Interviewer: The target is the protein named Plasmid stabilization system: MANLILTTQAENDIDEIIDNVVEFTGYEQSGIKLHTDIFKKLKLLEFMPTIGITRNDGTRETFVRNYRIVYEIIEEDIFIITIIHTRRLYPRPS

The starting nanobody, numbered sequentially rather than by an antibody scheme, is: EVQLVESGGGLVKPGGSLRLSCAASGFTIGDLIMAWFRQAPGKEREFVSAIINYQNTYYVDSVKGRFTISRDNAKNSLYLQMNSLRAEDTAVYYCAALYVVPGTPKSYSYWGQGTLVTVSS

Predicted starting complex, target first:
Amino acid sequence: MANLILTTQAENDIDEIIDNVVEFTGYEQSGIKLHTDIFKKLKLLEFMPTIGITRNDGTRETFVRNYRIVYEIIEEDIFIITIIHTRRLYPRPS
Amino acid sequence: EVQLVESGGGLVKPGGSLRLSCAASGFTIGDLIMAWFRQAPGKEREFVSAIINYQNTYYVDSVKGRFTISRDNAKNSLYLQMNSLRAEDTAVYYCAALYVVPGTPKSYSYWGQGTLVTVSS
């Protein structure tokens, strides 16, 4: 049975992204809109896990707005590894 | 009341074309994921195509290049143009709307009753 699983890193990334957007805009509604867009994309991944492109390391990536969603598929389960702004380096520097 | 009503199904020869329509009422489709699914006799319902917002479209590999999903927000309608139809495309086609509850990970799906497409000589 396929499941979409948010890793602890990905959950923290979402929280940080939302907090930063609300702080920047001063409007909670901007955070709600972005959160909704992220979860729309995650819901689509449940239906079609292969919508993203394969990275060199065997993980996959797809995008919502200016954020990269890095994920992998293991035996039909979808693991969301991280969500990161496209201007930030990934893989993260040591 | 949310309703999705599919139309445009029918009998068509292999290689032929059909255009499916899905009229939505009780909600505005512009903020939702809209999708087509199909179910052949004796098989599980399978994903065919989806559209998120504007311009982001997705297709199962077996229909890529032959089917085109589109939406018309002014008519509050979703479409599936099906070209180069094959016998294996025979199924009941369902329109679906996927609502993600704002600010939460919860979602709901809404389904039409389906329209039958038969591809046969």
């Amino acid at each position: 049975m396929a499941n979409l699983i948010l890793t602890t890193q990905a959950e923290n990334d979402i929280d940080e992204i939302i907090d930063n957007v609300v702080e920047f805009t001063g409007y909670e509604q901007s955070g709600i809109k972005l959160h909704t867009d992220i979860f729309k994309k995650l819901k689509l991944l449940e239906f079609m896990p292969t919508i993203g492109i394969t990275r060199n390391d065997g993980t996959r990536e797809t995008f919502v707005r200016n954020y990269r969603i890095v994920y992998e598929i293991i035996e039909e389960d979808i693991f969301i590894i991280t969500i990161i702004h496209t201007r930030r380096l990934y893989p993260r520097p040591s | 009341e949310v309703q999705l009503v599919e139309s445009g199904g029918g009998l068509v020869k292999p290689g032929g074309s059909l255009r499916l329509s899905c009229a939505a009422s009780g909600f505005t489709i512009g903020d939702l994921i809209m999708a087509w699914f199909r179910q052949a006799p004796g098989k599980e319902r399978e994903f065919v195509s989806a559209i998120i917002n504007y311009q982001n479209t997705y297709y199962v590999d077996s229909v890529k290049g032959r089917f085109t999903i589109s939406r018309d927000n002014a008519k509050n309608s979703l479409y599936l143009q099906m070209n180069s139809l094959r016998a294996e495309d025979t199924a009941v086609y369902y329109c679906a709307a996927l609502y993600v509850v704002p600010g939460t990970p919860k979602s709901y799906s809404y389904w039409g009753q389906g329209t039958l497409v038969t591809v046969s000589s």

Designer: The structures and changes in binding are all predictions, not measurements.

Interviewer: The first trial is S107K, in the binder's CDR3. What happens?

Designer: Ser107 only grazes target Lys43. The variant ranks worse than the start and has no reliable pose. Placing one positive charge beside another may be the trouble.

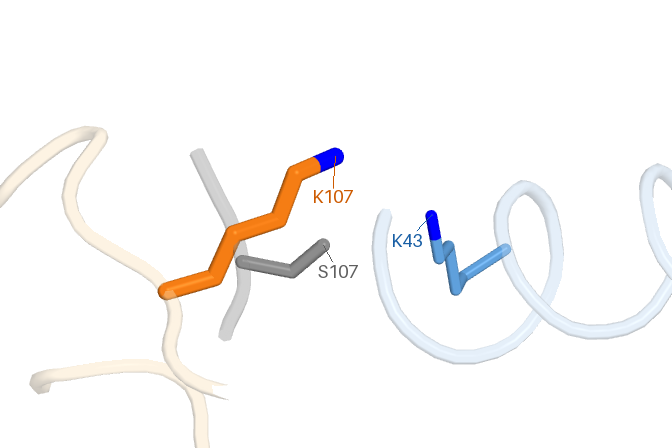
S107K laid onto the earlier pose near target Lys43, with the old side chain gray, the new one orange and the target blue. Dashes in these pictures mark polar contacts in a single prediction; a bond that most other predictions lack is treated as absent in the text.

Interviewer: What about S107Y?

Designer: It replaces the same serine beside target Lys43. Predicted binding is weaker, and the start remains the current lead. The pose is again uncertain, but tyrosine is uncharged, so size could be the shared problem.

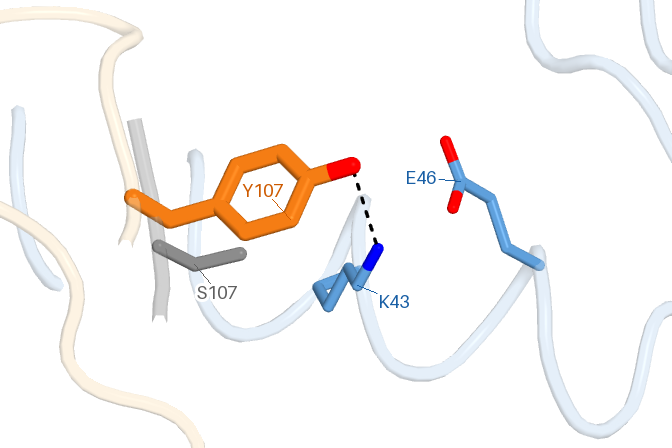
S107Y with target Lys43 and Glu46.

Interviewer: And N56D, in CDR2?

Designer: Asn56 has no stable contact with the target. This variant is predicted to bind far better and becomes the current lead. Asp56 has no stable contact either, though binder Asn53 gains a hydrogen bond to target Lys40. The negative charge may suit a target surface carrying Lys33, Lys40, Lys41 and Lys43, since electrostatic attraction needs no direct contact.

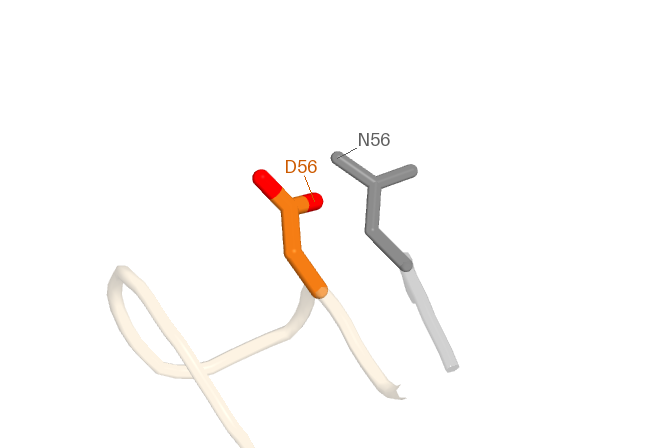
N56D, with no target residue close enough to draw.

Interviewer: How does D31E/Y59I/V100G compare?

Designer: Asp31 in CDR1 makes a backbone hydrogen bond to target Lys40, Tyr59 in CDR2 brushes target Met48, and Val100 in CDR3 rests against target Phe39 and Lys40. Predicted affinity falls sharply, with no dependable pose. Glycine would remove the valine's packing and loosen the loop, but the three effects can't be separated.

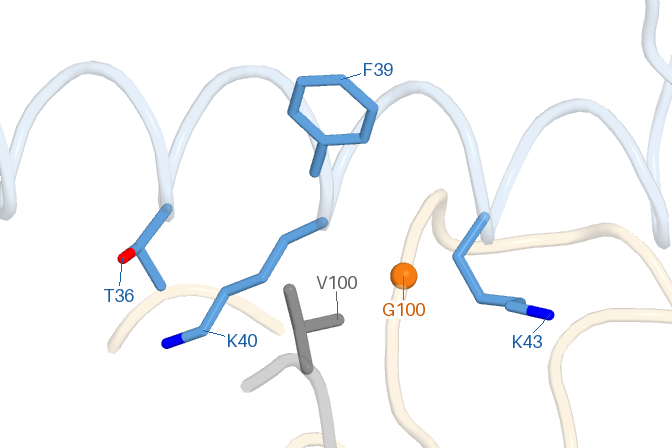
V100G laid onto the earlier pose, with target Thr36, Phe39, Lys40 and Lys43.

Interviewer: What does S107H do?

Designer: In the current lead, Ser107 hydrogen-bonds to target Lys43. Histidine ranks far worse, and the binder can't be placed with confidence. All three replacements are larger than serine, which suggests this spot suits a small side chain.

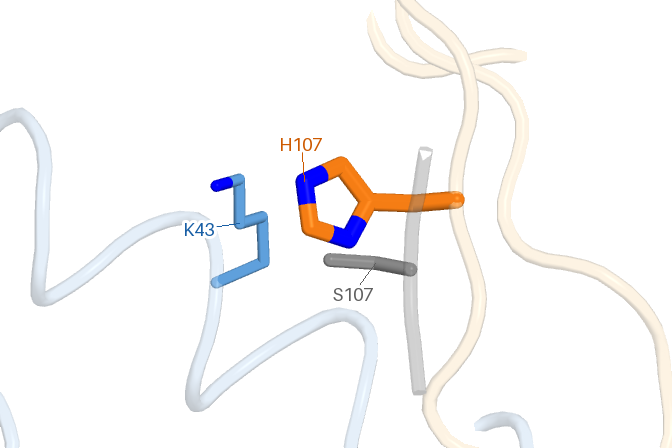
S107H with target Lys43.

Interviewer: And Y58D, in CDR2?

Designer: Tyr58 hydrogen-bonds to target Lys41 and lies against target Leu44 and Ile51. Predicted binding is much weaker, and no clear pose emerges. Aspartate could in principle pair with lysine, but it probably lacks the reach, and it has no ring to cover the hydrophobic residues.

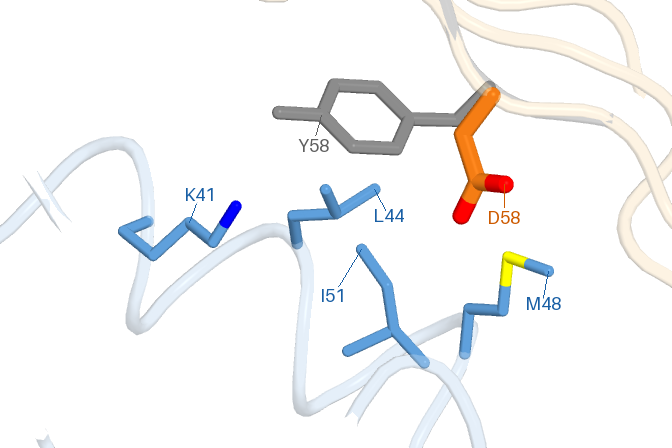
Y58D laid onto the earlier pose, with target Lys41, Leu44, Met48 and Ile51.

Interviewer: What about I33K, in CDR1?

Designer: Ile33 sits against target Lys40 and Lys43. The variant ranks far worse, with its placement unresolved. Isoleucine likely suits the hydrocarbon stems of those lysines, whereas another lysine would repel their charged tips.

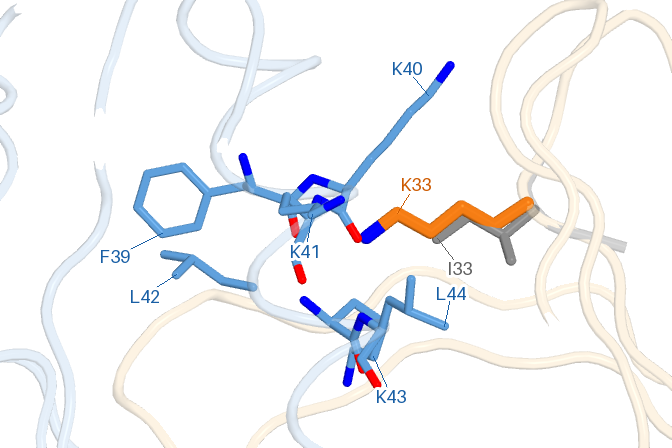
I33K laid onto the earlier pose, with target residues including Lys40, Lys43 and Leu44.

Interviewer: How does P102A fare?

Designer: Pro102, in CDR3, lightly touches target Ile32 and Thr36. Predicted affinity falls steeply. Alanine keeps those faint contacts, while binder Ile52 loses its packing against target Leu44. The local contacts don't explain so large a drop; proline's rigidity may hold the loop in shape.

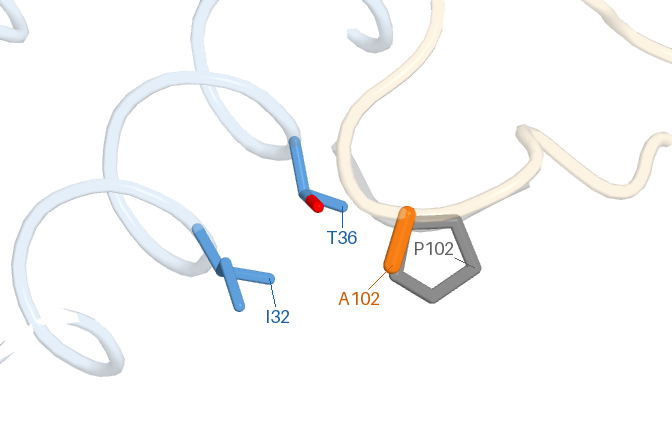
P102A with target Ile32 and Thr36.

Interviewer: What happens with N53D/D56N/L98I?

Designer: Asn53 hydrogen-bonds to target Lys40, Asp56 has no lasting contact, and Leu98 in CDR3 packs against target Lys43 and Phe47. The combination ranks better and becomes the current lead, with position 56 back to asparagine. Neither Asp53 nor Asn56 holds a target contact, and Ile98 keeps the leucine's partners. The relocated charge or the isoleucine's shape might help, but no mutation can be credited alone.

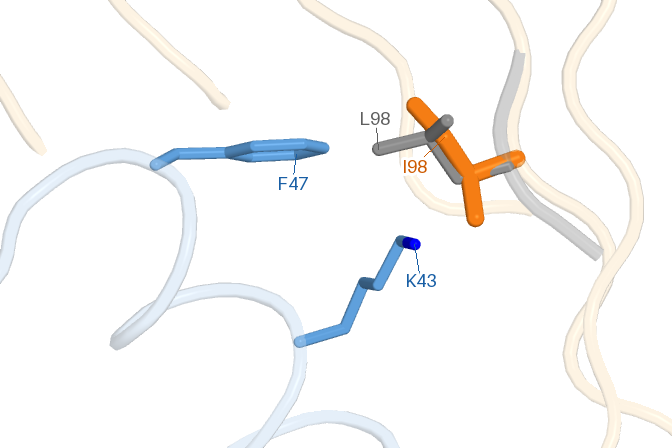
L98I with target Lys43 and Phe47.

Interviewer: And G103Y, in CDR3?

Designer: Gly103 makes a backbone hydrogen bond to target Thr36. The variant is predicted to bind far worse. Tyr103 lies against target Ile18, Gly31, Ile32 and His35 and forms hydrogen bonds with Ile32 and His35, but the Thr36 bond is gone. Glycine may allow a close backbone approach that is worth more than the added contacts.

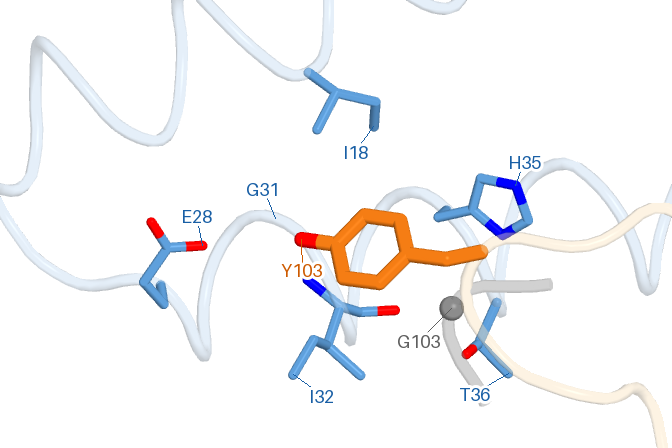
G103Y with target residues including Ile18, Ile32, His35 and Thr36.

Interviewer: What does A50V do?

Designer: Ala50, in CDR2, just reaches target Leu44. Predicted binding is weaker. Val50 meets target Phe47, and binder Asp53 gains a salt bridge to target Lys40. Binder Tyr58 picks up target Met48 but loses its hydrogen bond to target Lys41, so the extra bulk may nudge it out of position.

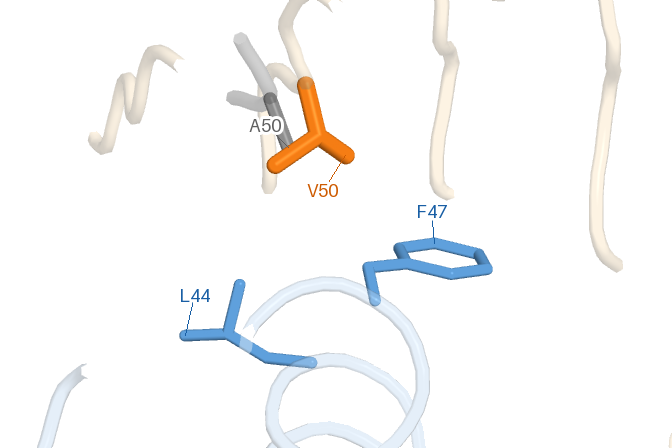
A50V with target Leu44 and Phe47.

Interviewer: How about I98S?

Designer: Ile98 rests on target Lys43 and Phe47. Serine ranks far worse and yields no trustworthy pose. It is probably too small and polar to cover the aromatic ring as leucine and isoleucine do.

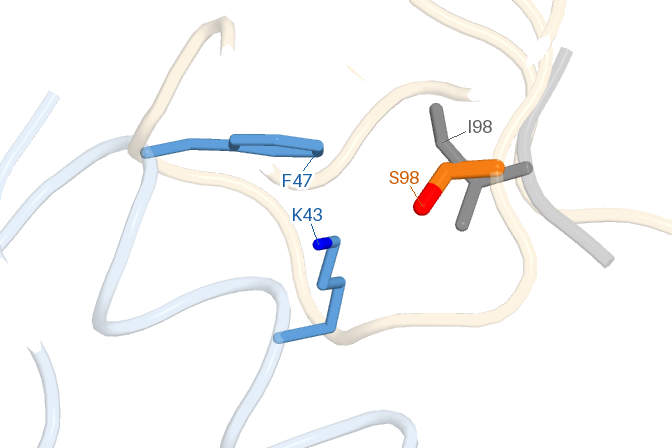
I98S laid onto the earlier pose, with target Lys43 and Phe47.

Interviewer: And I33V/V100T/G103I?

Designer: Ile33 contacts target Lys40 and Lys43, Val100 contacts target Phe39 and Lys40, and the Gly103 backbone bonds to target Thr36. Predicted affinity falls a long way, and the pose is uncertain. A shorter side chain at 33, polarity at 100 and bulk at 103 could each contribute.

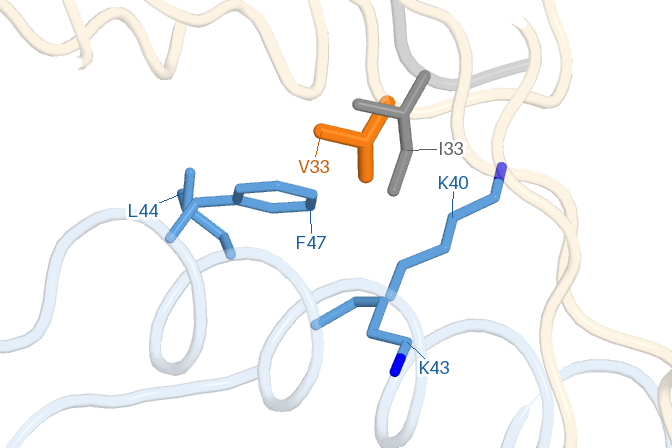
I33V with target Lys40, Lys43, Leu44 and Phe47.

Interviewer: What does P102Q give?

Designer: Pro102 still skims target Ile32 and Thr36. The variant is predicted to bind worse. Glutamine touches the same residues just as lightly, so, as with alanine, lost loop stiffness is a plausible cause.

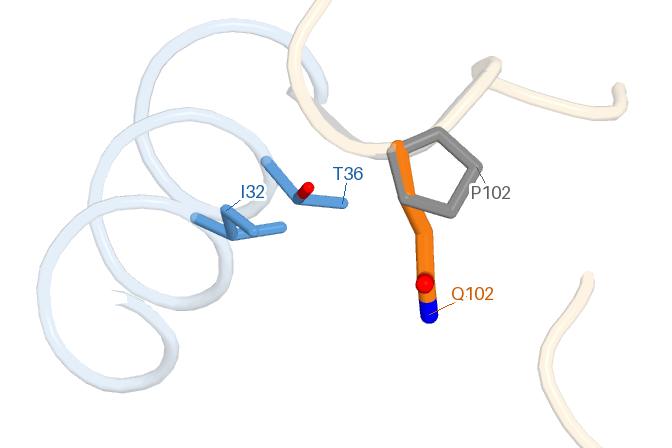
P102Q with target Ile32 and Thr36.

Interviewer: How does Y58D fare on the current lead?

Designer: Tyr58 has the same hydrogen bond to target Lys41 and packing against target Leu44 and Ile51. The mutation again ranks far worse, without a settled pose. Negative charge apparently can't replace the tyrosine in either background.

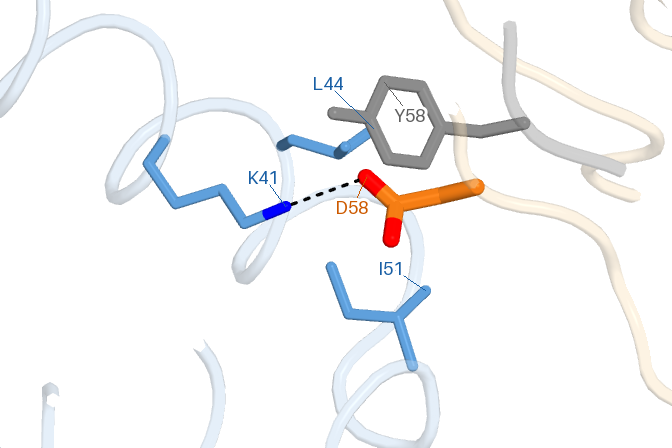
Y58D with target Lys41, Leu44 and Ile51.

Interviewer: And I52D, in CDR2?

Designer: Ile52 packs against target Leu44. Predicted binding is stronger, making this the current lead. Asp52 only grazes Leu44, while binder Ile33 takes up that packing and leaves target Lys43. Binder Asp53 gains a salt bridge to target Lys33, though it also comes near the like charge of target Asp37. A better charge match to the lysines may outweigh that repulsion.

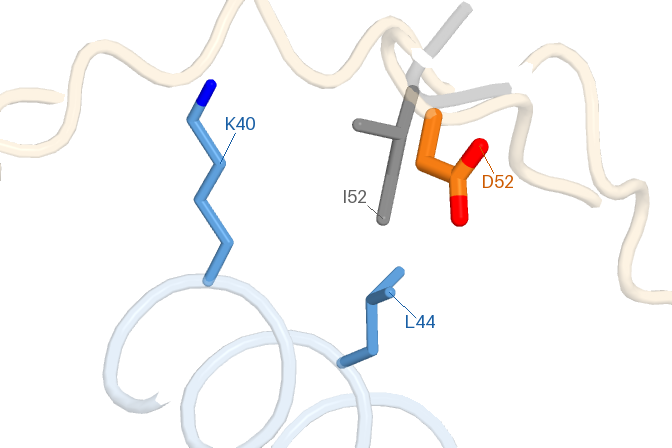
I52D with target Lys40 and Leu44.

Interviewer: Which design ranks best overall?

Designer: The one carrying I52D/N53D/L98I. It ranks far better than the start, and its interface is predicted with confidence: EVQLVESGGGLVKPGGSLRLSCAASGFTIGDLIMAWFRQAPGKEREFVSAIDDYQNTYYVDSVKGRFTISRDNAKNSLYLQMNSLRAEDTAVYYCAAIYVVPGTPKSYSYWGQGTLVTVSS

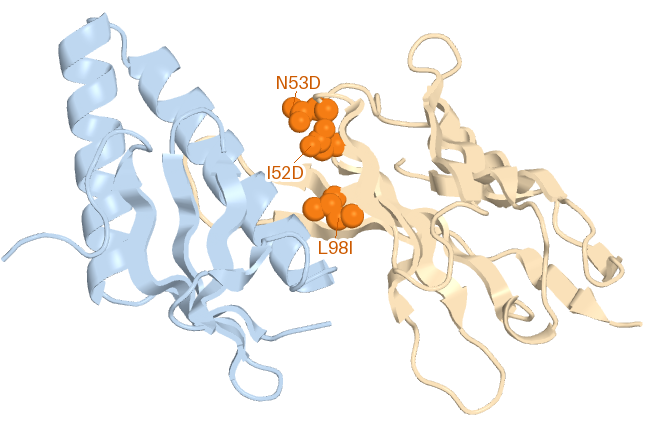
The final complex, with the target pale blue, the binder pale orange and the side chains changed by I52D/N53D/L98I as orange spheres.

Interviewer: So what does this target want from a binder?

Designer: The predictions favor hydrophobic cover for its helical face, with negative charge nearby. Binder Ile33 covers target Lys40 and Leu44, Ile98 covers target Lys43 and Phe47, and Val100 and Pro105 meet target Phe39. The binder's framework residues Phe37 and Phe47 add aromatic packing against the target's own Phe47. At binder position 58, tyrosine offers both a ring for target Leu44 and Ile51 and a hydrogen bond to target Lys41.

The favored charge sits in CDR2, as aspartates at 52 and 53. In the final model, Asp53 forms salt bridges with target Lys33 and Lys40, while binder Tyr54 hydrogen-bonds to target Asp37. The backbones of binder Asp31 and Gly103 bond to target Lys40 and Thr36, respectively.

The predictions also favor keeping the binder's Pro102 and Gly103, probably for loop shape, and small side chains at 50 and 107. They disfavor placing lysine beside the target's lysines, or trading the packing at 58 or 98 for a short polar or acidic side chain.